# Mutations in an antibody Fv modelled against a Palleronia DUF1476 protein

## The starting design

The starting design is an antibody Fv modelled on a helical surface and adjoining loop of a DUF1476 domain-containing protein from Palleronia. All structures are computed, and each outcome reflects a predicted interface rather than a measured affinity.

Target: MHIFDDRERAFEHKWARDAEHRLRIRARRNRLLADWAVAEGDLTGNAAADRARALMKKDYEPGGEHAFFSAIAEETGRDTAEIRGKAEEFATQADSEVIV

Starting Fv: VH: QVQLVQSGAEVKKPGSSVKVSCKASGGTLSDGGISWVRQAPGQGLEWMGGIIPFLEMINYAQKFQGRVTITADESTSTAYMELSSLRSEDTAVYYCARWFGADTGFAFWGQGTLVTVSS VL: DIQMTQSPSSLSASVGDRVTITCRASQSIDSFLNWYQQKPGKAPKLLIYAASNLESGVPSRFSGSGSGTDFTLTISSLQPEDFATYYCQQMYSLPWTFGQGTKVEIK

Numbering runs sequentially along each chain, not by an antibody scheme. In CDR-H3, heavy F100, T104 and F108 lie against target A19, E20, L23 and R26, and heavy A102 forms a main-chain hydrogen bond with target D59. Heavy D103 pairs with target R26 and lies near target D59 and E65. Heavy I52, L55 and W99 gather around target Y60, while heavy D31 pairs with target R24. Light Y49 and E55 meet target R22, and light F32 rests on target G63.

Each variant is compared with the parent sequence, the best design up to that point.

## Heavy D103->S

One would expect the heavy D103->S variant to bind more tightly than the parent sequence. The aspartate forms a salt bridge with target R26, but close to the acidic target D59 and E65. Serine instead hydrogen-bonds to the E65 backbone, and the heavy F100 backbone picks up R26. Relief of charge repulsion probably outweighs the lost salt bridge. The mutation is carried forward.

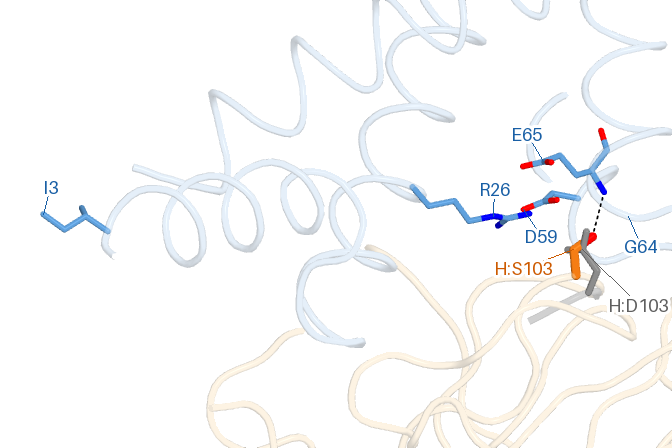
Heavy D103->S near target R26, D59 and E65, with the old side chain gray, the new one orange and target residues blue. In every panel, a dashed line is a polar contact in that particular model; the text counts only contacts that most of the models share.

## Heavy G27->E/G101->M/S103->M

The predicted outcome of heavy G27->E/G101->M/S103->M is a large loss, with no reliable placement of the Fv. Heavy G27 has no steady target contact, whereas G101 and S103 sit in CDR-H3 beside target D59, Y60 and E65. Methionines may crowd this space, though no single mutation can be blamed.

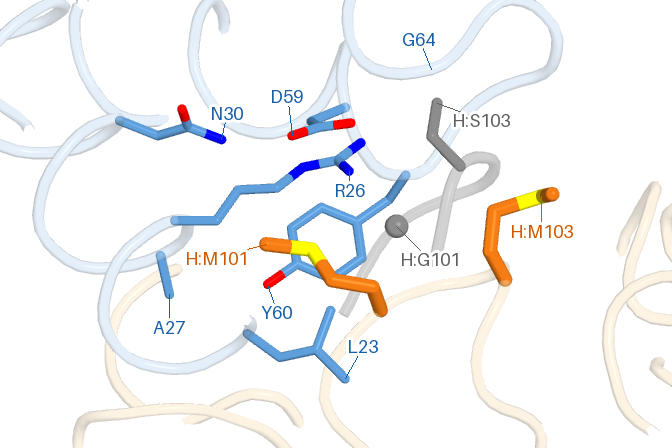
Heavy G101->M/S103->M with target R26, D59, Y60 and G64.

## Heavy G32->Y/W99->F, light E55->D

Heavy G32->Y/W99->F with light E55->D is predicted to reduce affinity. Heavy F99 still contacts target Y60, and heavy Y32 only grazes target R24. Light D55 loses the salt bridge to target R22, plausibly because aspartate is shorter. Heavy F108 also loses target A19 and L23, and new contacts with target R31 and R53 apparently do not compensate.

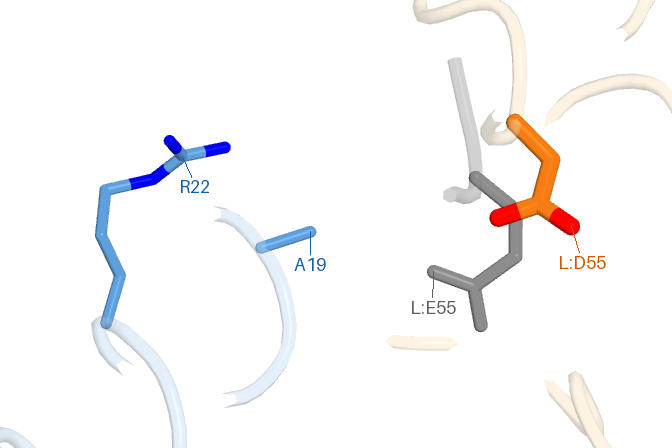
Light E55->D with target A19 and R22.

## Heavy A102->L

The heavy A102->L variant should bind about as tightly as the parent sequence, according to the prediction. Leucine keeps the main-chain bond to target D59 and adds packing against target Y60, E61 and G64. Backbone bonds elsewhere are exchanged: heavy F100 loses target R26 as heavy T104 gains target R22. The extra contact brings no net benefit, and the mutation is not kept.

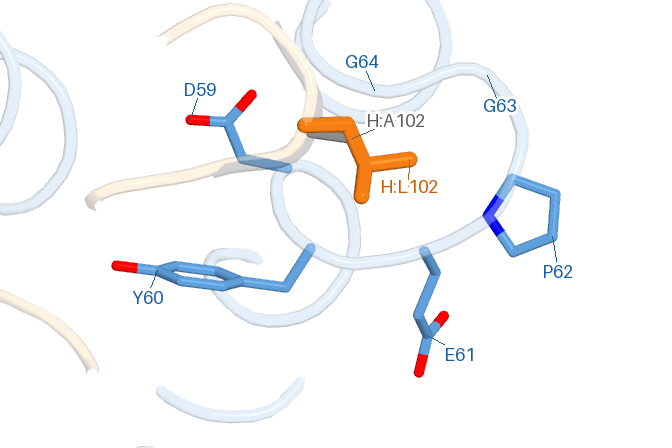
Heavy A102->L beside target D59 through G64.

## Heavy D31->L/S103->T

For heavy D31->L/S103->T, the modelled result is a loss in target engagement. Heavy L31 packs against target R24 and A27, which the aspartate only brushes in the parent sequence. Heavy T103 hydrogen-bonds to target R26 in place of the E65 backbone, while heavy F100 loses its own bond to R26. The branched threonine may fit less easily than serine, but its effect is not isolated.

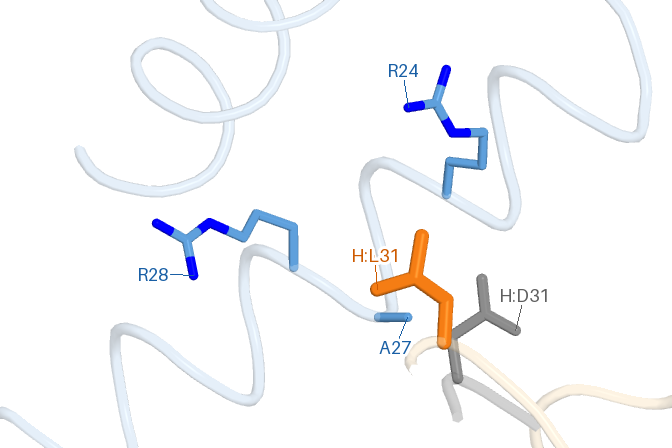
Heavy D31->L with target R24, A27 and R28.

## Heavy F100->Y/A102->L

Heavy F100->Y/A102->L is predicted to enhance affinity. Heavy Y100 retains packing on target L23 and the backbone bond to target Y60, and extends to target A27, though the backbone bond to target R26 is absent. Heavy L102 makes the same contacts as before. Since leucine alone is neutral, the gain probably comes from tyrosine covering more of the helix, at least alongside L102. Both mutations enter the parent sequence.

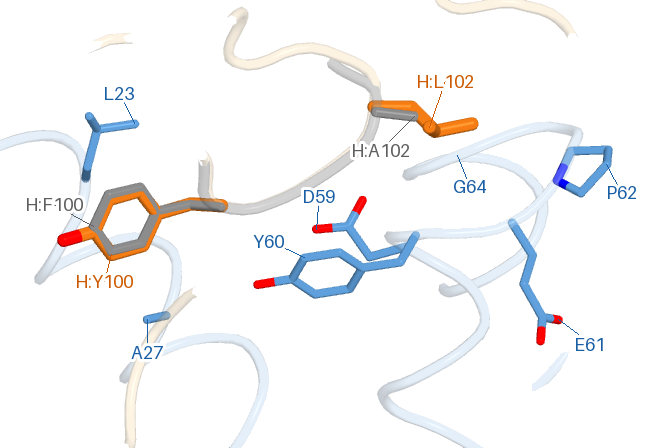
Heavy F100->Y/A102->L with target L23, A27, D59 and Y60, the old binder overlaid on the new pose.

## Light F32->Q/Y49->D/S56->I

One would expect the light F32->Q/Y49->D/S56->I variant to bind far more weakly. Light F32 normally covers target G63 and G64, and light Y49 lies against target R22. Glutamine barely reaches the loop, and aspartate makes no steady contact despite the nearby arginine. Light I56 gives up target D18, and the pose shifts. Removal of the broad aromatic surfaces is a plausible cause.

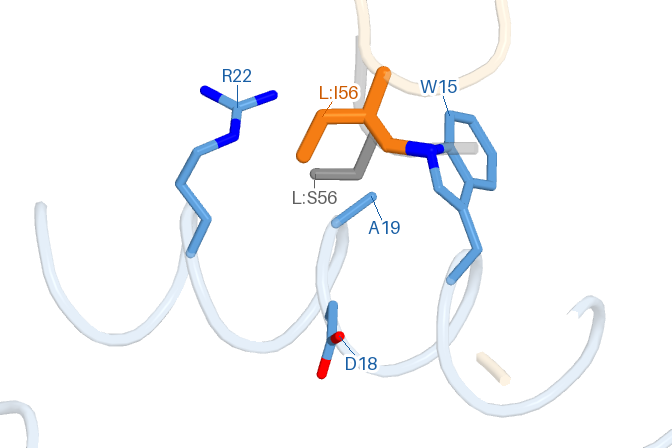
Light S56->I with target W15, D18, A19 and R22.

## Heavy S30->Y

The computed outcome of heavy S30->Y is a large loss. This CDR-H1 serine lies at the edge of the interface, just brushing target R31, and tyrosine finds no steady partner. The contacts do not explain a change of this size.

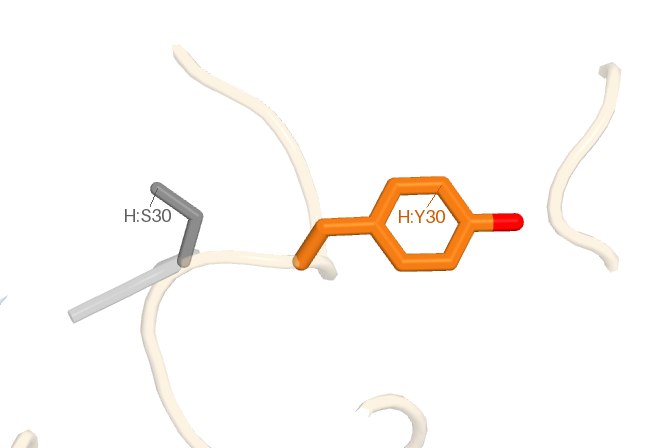
Heavy S30->Y, with no target residue close enough to be drawn.

## Heavy D31->E/T104->D

Heavy D31->E/T104->D is predicted to reduce affinity sharply. Heavy E31 gains salt bridges with target R24 and R28, and heavy D104 pairs with target R22 and R26 while still touching L23. However, the pose shifts, and heavy L102 loses its main-chain bond to target D59 and its contact with target G64. The new charge pairs appear to come at the expense of how CDR-H3 is seated.

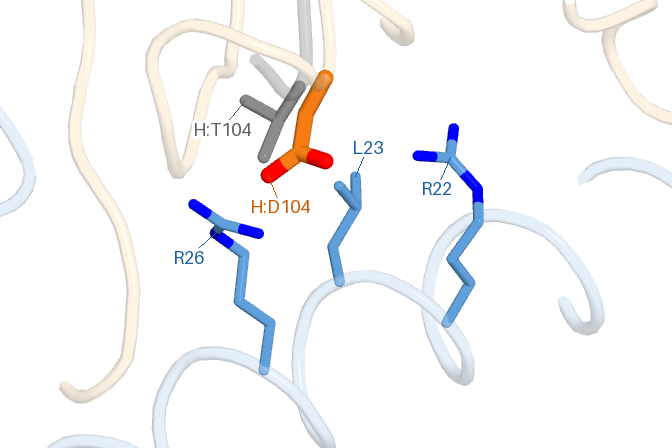
Heavy T104->D with target R22, L23 and R26.

## Light S56->D

The light S56->D variant is expected to bind about as tightly as the parent sequence. Aspartate trades contact with target D18 for packing on A19 and a salt bridge with R22. Light E55 already pairs with that arginine, so another acid may add little. The parent sequence is unchanged.

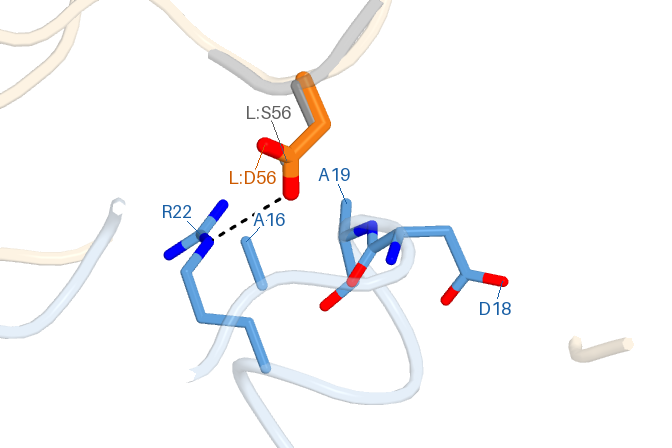
Light S56->D with target D18, A19 and R22, the old binder overlaid on the new pose.

## Heavy D31->Y/T104->I

For heavy D31->Y/T104->I, the predicted result is a large loss in engagement. Heavy Y31 spreads over target L23, R24 and A27, while heavy I104 keeps R26 but leaves L23. The pose shifts, costing heavy Y100 its backbone bond to target Y60 and heavy F108 its contact with L23. Added bulk along this helix may displace CDR-H3.

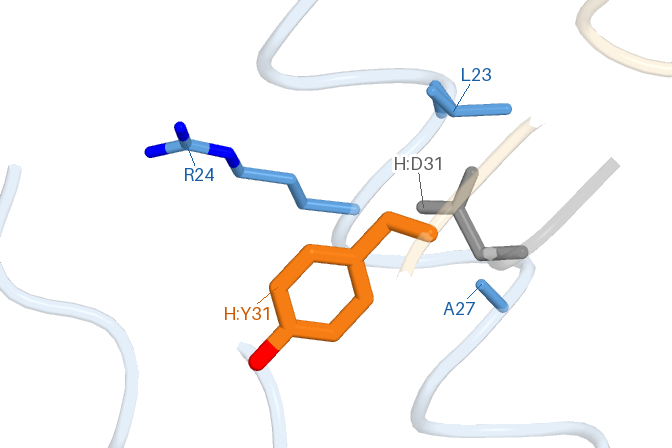
Heavy D31->Y with target L23, R24 and A27.

## Heavy S103->H

Heavy S103->H is predicted to reduce affinity greatly, and no dependable model of the complex results. In the current parent sequence, the serine hydrogen-bonds to target R26. Histidine can also form hydrogen bonds, so its failure suggests that the ring is too large for the gap between target R26 and the stretch from G63 to E65.

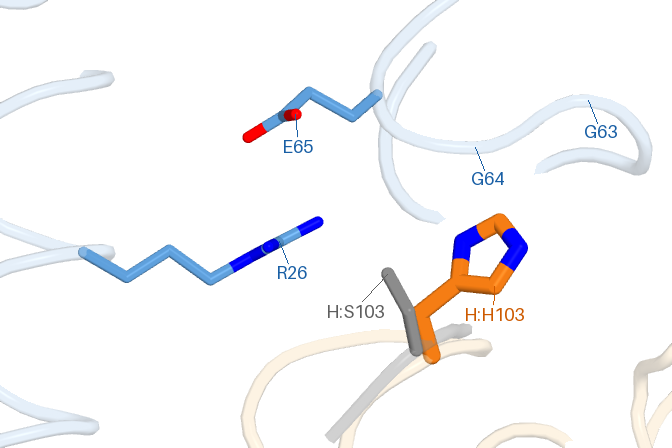
Heavy S103->H with target R26, G63, G64 and E65.

## Heavy D31->S/I52->R, light E55->L

One would expect the variant with heavy D31->S/I52->R and light E55->L to bind much more weakly, and its position on the target is unresolved. Heavy D31 makes only marginal contact. The other mutations put a charge where heavy I52 packs against target Y60 and remove the salt bridge from light E55 to target R22. Either could be costly.

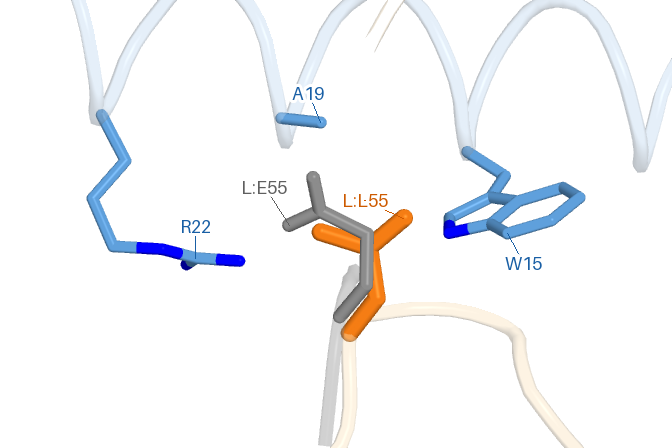
Light E55->L with target W15, A19 and R22.

## Heavy L102->V, light E55->Q/S56->D

The predicted outcome of heavy L102->V with light E55->Q/S56->D is an improvement. Valine keeps the main-chain bond to target D59 and packing on Y60, while releasing E61 and G64. Light Q55 hydrogen-bonds to target R22, light D56 takes over the salt bridge, and heavy F108 gains target A16. An amide beside an acid may suit R22 better than adjacent acids, which would fit the neutral result for light S56->D alone. Valine may also contribute, and all three mutations are carried forward.

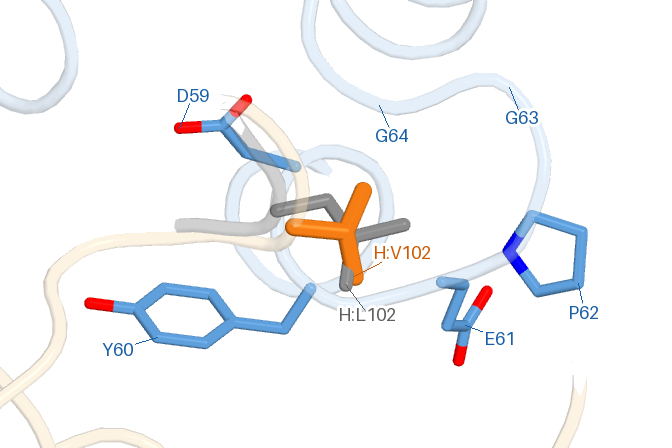
Heavy L102->V beside target D59 through G64.

## Heavy G33->D/G101->D, light D56->G

Heavy G33->D/G101->D with light D56->G is predicted to reduce affinity severely, leaving no reliable pose. Both heavy glycines lie close to target Y60, and G101 also borders target D59, so aspartates could introduce crowding and repulsion. Light G56 meanwhile cannot form the salt bridge to target R22. These effects cannot be separated.

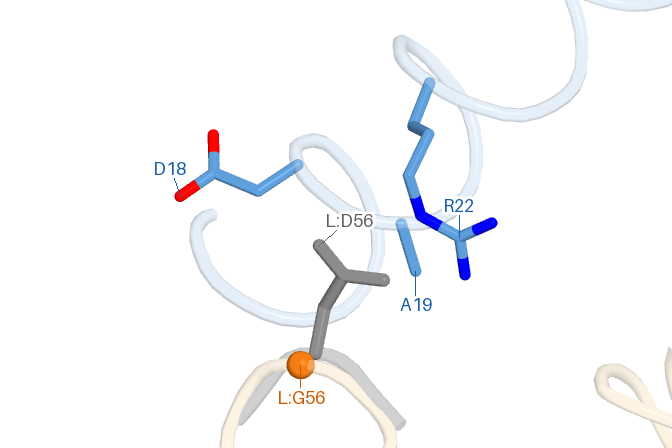
Light D56->G with target D18, A19 and R22, the variant overlaid on the parent pose.

## Heavy V102->L/S103->D, light D56->S

The variant with heavy V102->L/S103->D and light D56->S is expected to bind far more weakly, although each residue has appeared in an earlier parent sequence. Heavy D103, replacing a lightly contacting serine, regains the salt bridge to target R26, but heavy Y100 and T104 lose that arginine. Heavy L102 lacks the main-chain bond to target D59, and light S56 leaves target R22 for W15. The result is consistent with an acid being unfavorable at heavy 103, though the other mutations may share the cost.

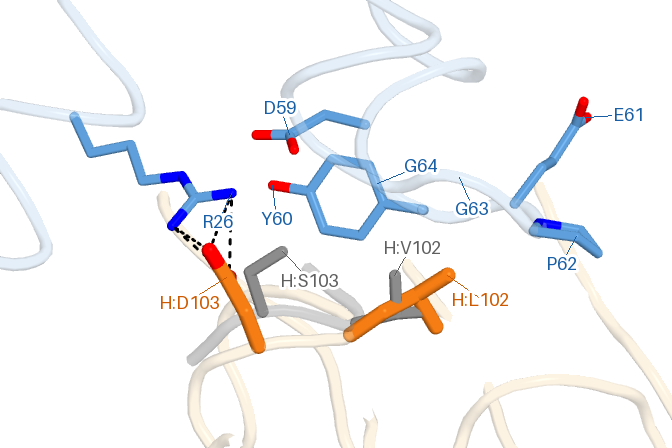
Heavy V102->L/S103->D with target R26, D59, Y60 and E61.

## Heavy G101->S/F108->V

For heavy G101->S/F108->V, the computed result is a large loss, with no well-defined complex. Heavy F108 spans target A16, A19, E20 and L23, a surface that valine is probably too small to cover. Serine may also constrain the loop where heavy G101 passes target D59 and Y60.

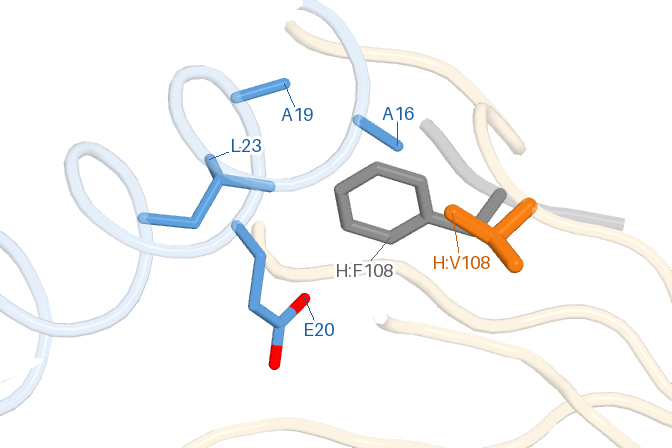
Heavy F108->V with target A16, A19, E20 and L23.

## Heavy L55->K/F108->M

Heavy L55->K/F108->M is predicted to reduce affinity greatly, and the Fv cannot be placed with confidence. Heavy L55 normally nestles among target R53, M56, K57 and Y60, where lysine would bring positive charge to a basic patch. Methionine at heavy 108 is nonpolar but lacks the flat ring that covers the target helix. Either change may be responsible.

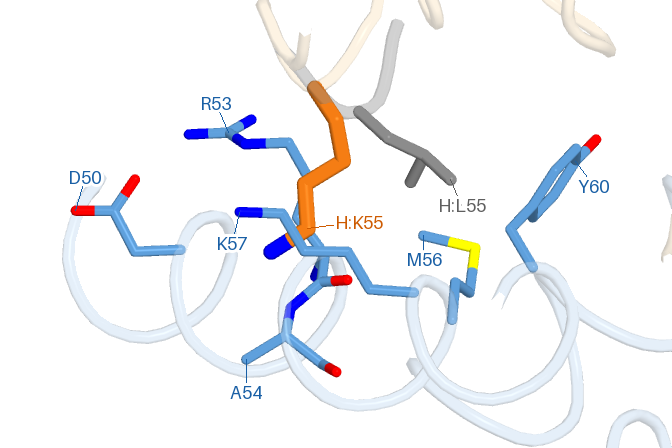
Heavy L55->K with target R53, M56, K57 and Y60, the variant overlaid on the parent pose.

## The final design

The best design carries heavy F100->Y/A102->V/D103->S and light E55->Q/S56->D. Its interface is modelled with confidence, and it is predicted to bind far better than the starting design.

Final Fv: VH: QVQLVQSGAEVKKPGSSVKVSCKASGGTLSDGGISWVRQAPGQGLEWMGGIIPFLEMINYAQKFQGRVTITADESTSTAYMELSSLRSEDTAVYYCARWYGVSTGFAFWGQGTLVTVSS VL: DIQMTQSPSSLSASVGDRVTITCRASQSIDSFLNWYQQKPGKAPKLLIYAASNLQDGVPSRFSGSGSGTDFTLTISSLQPEDFATYYCQQMYSLPWTFGQGTKVEIK

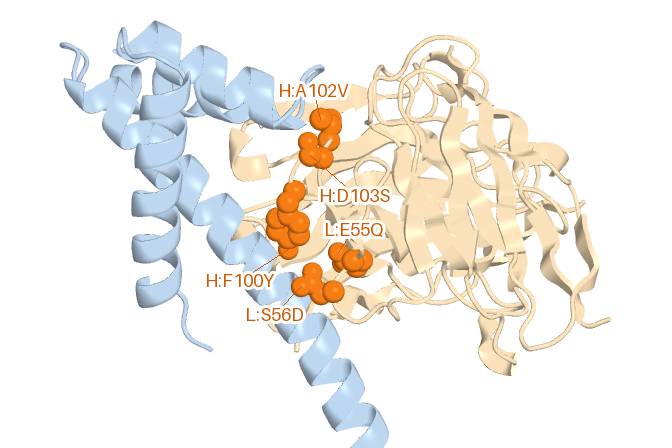
The final complex, with the target pale blue, the Fv pale orange and side chains that differ from the start as orange spheres.

## What the predictions favor

The predictions favor aromatic cover on the target helix from A16 to A27, supplied by heavy Y100 and F108, with heavy T104 against target L23 and R26. Target Y60 and its neighbors take nonpolar packing from heavy I52, L55, W99 and V102, and V102 also supplies the main-chain bond to target D59. Heavy 103 fares best as a small, neutral serine, and every variant replacing heavy G101 fares badly, though always alongside other mutations.

On the light chain, the favored arrangement surrounds target R22 with the ring of Y49, the amide of Q55 and the acid of D56, while F32 covers target G63 and G64.

The results argue against acid or bulk at heavy 103, tyrosine at heavy 30 and, less directly, charge in the packing around target Y60 or loss of the aromatic contacts. Extra salt bridges or packing bring no predicted gain when they coincide with a shifted pose and lost CDR-H3 backbone bonds.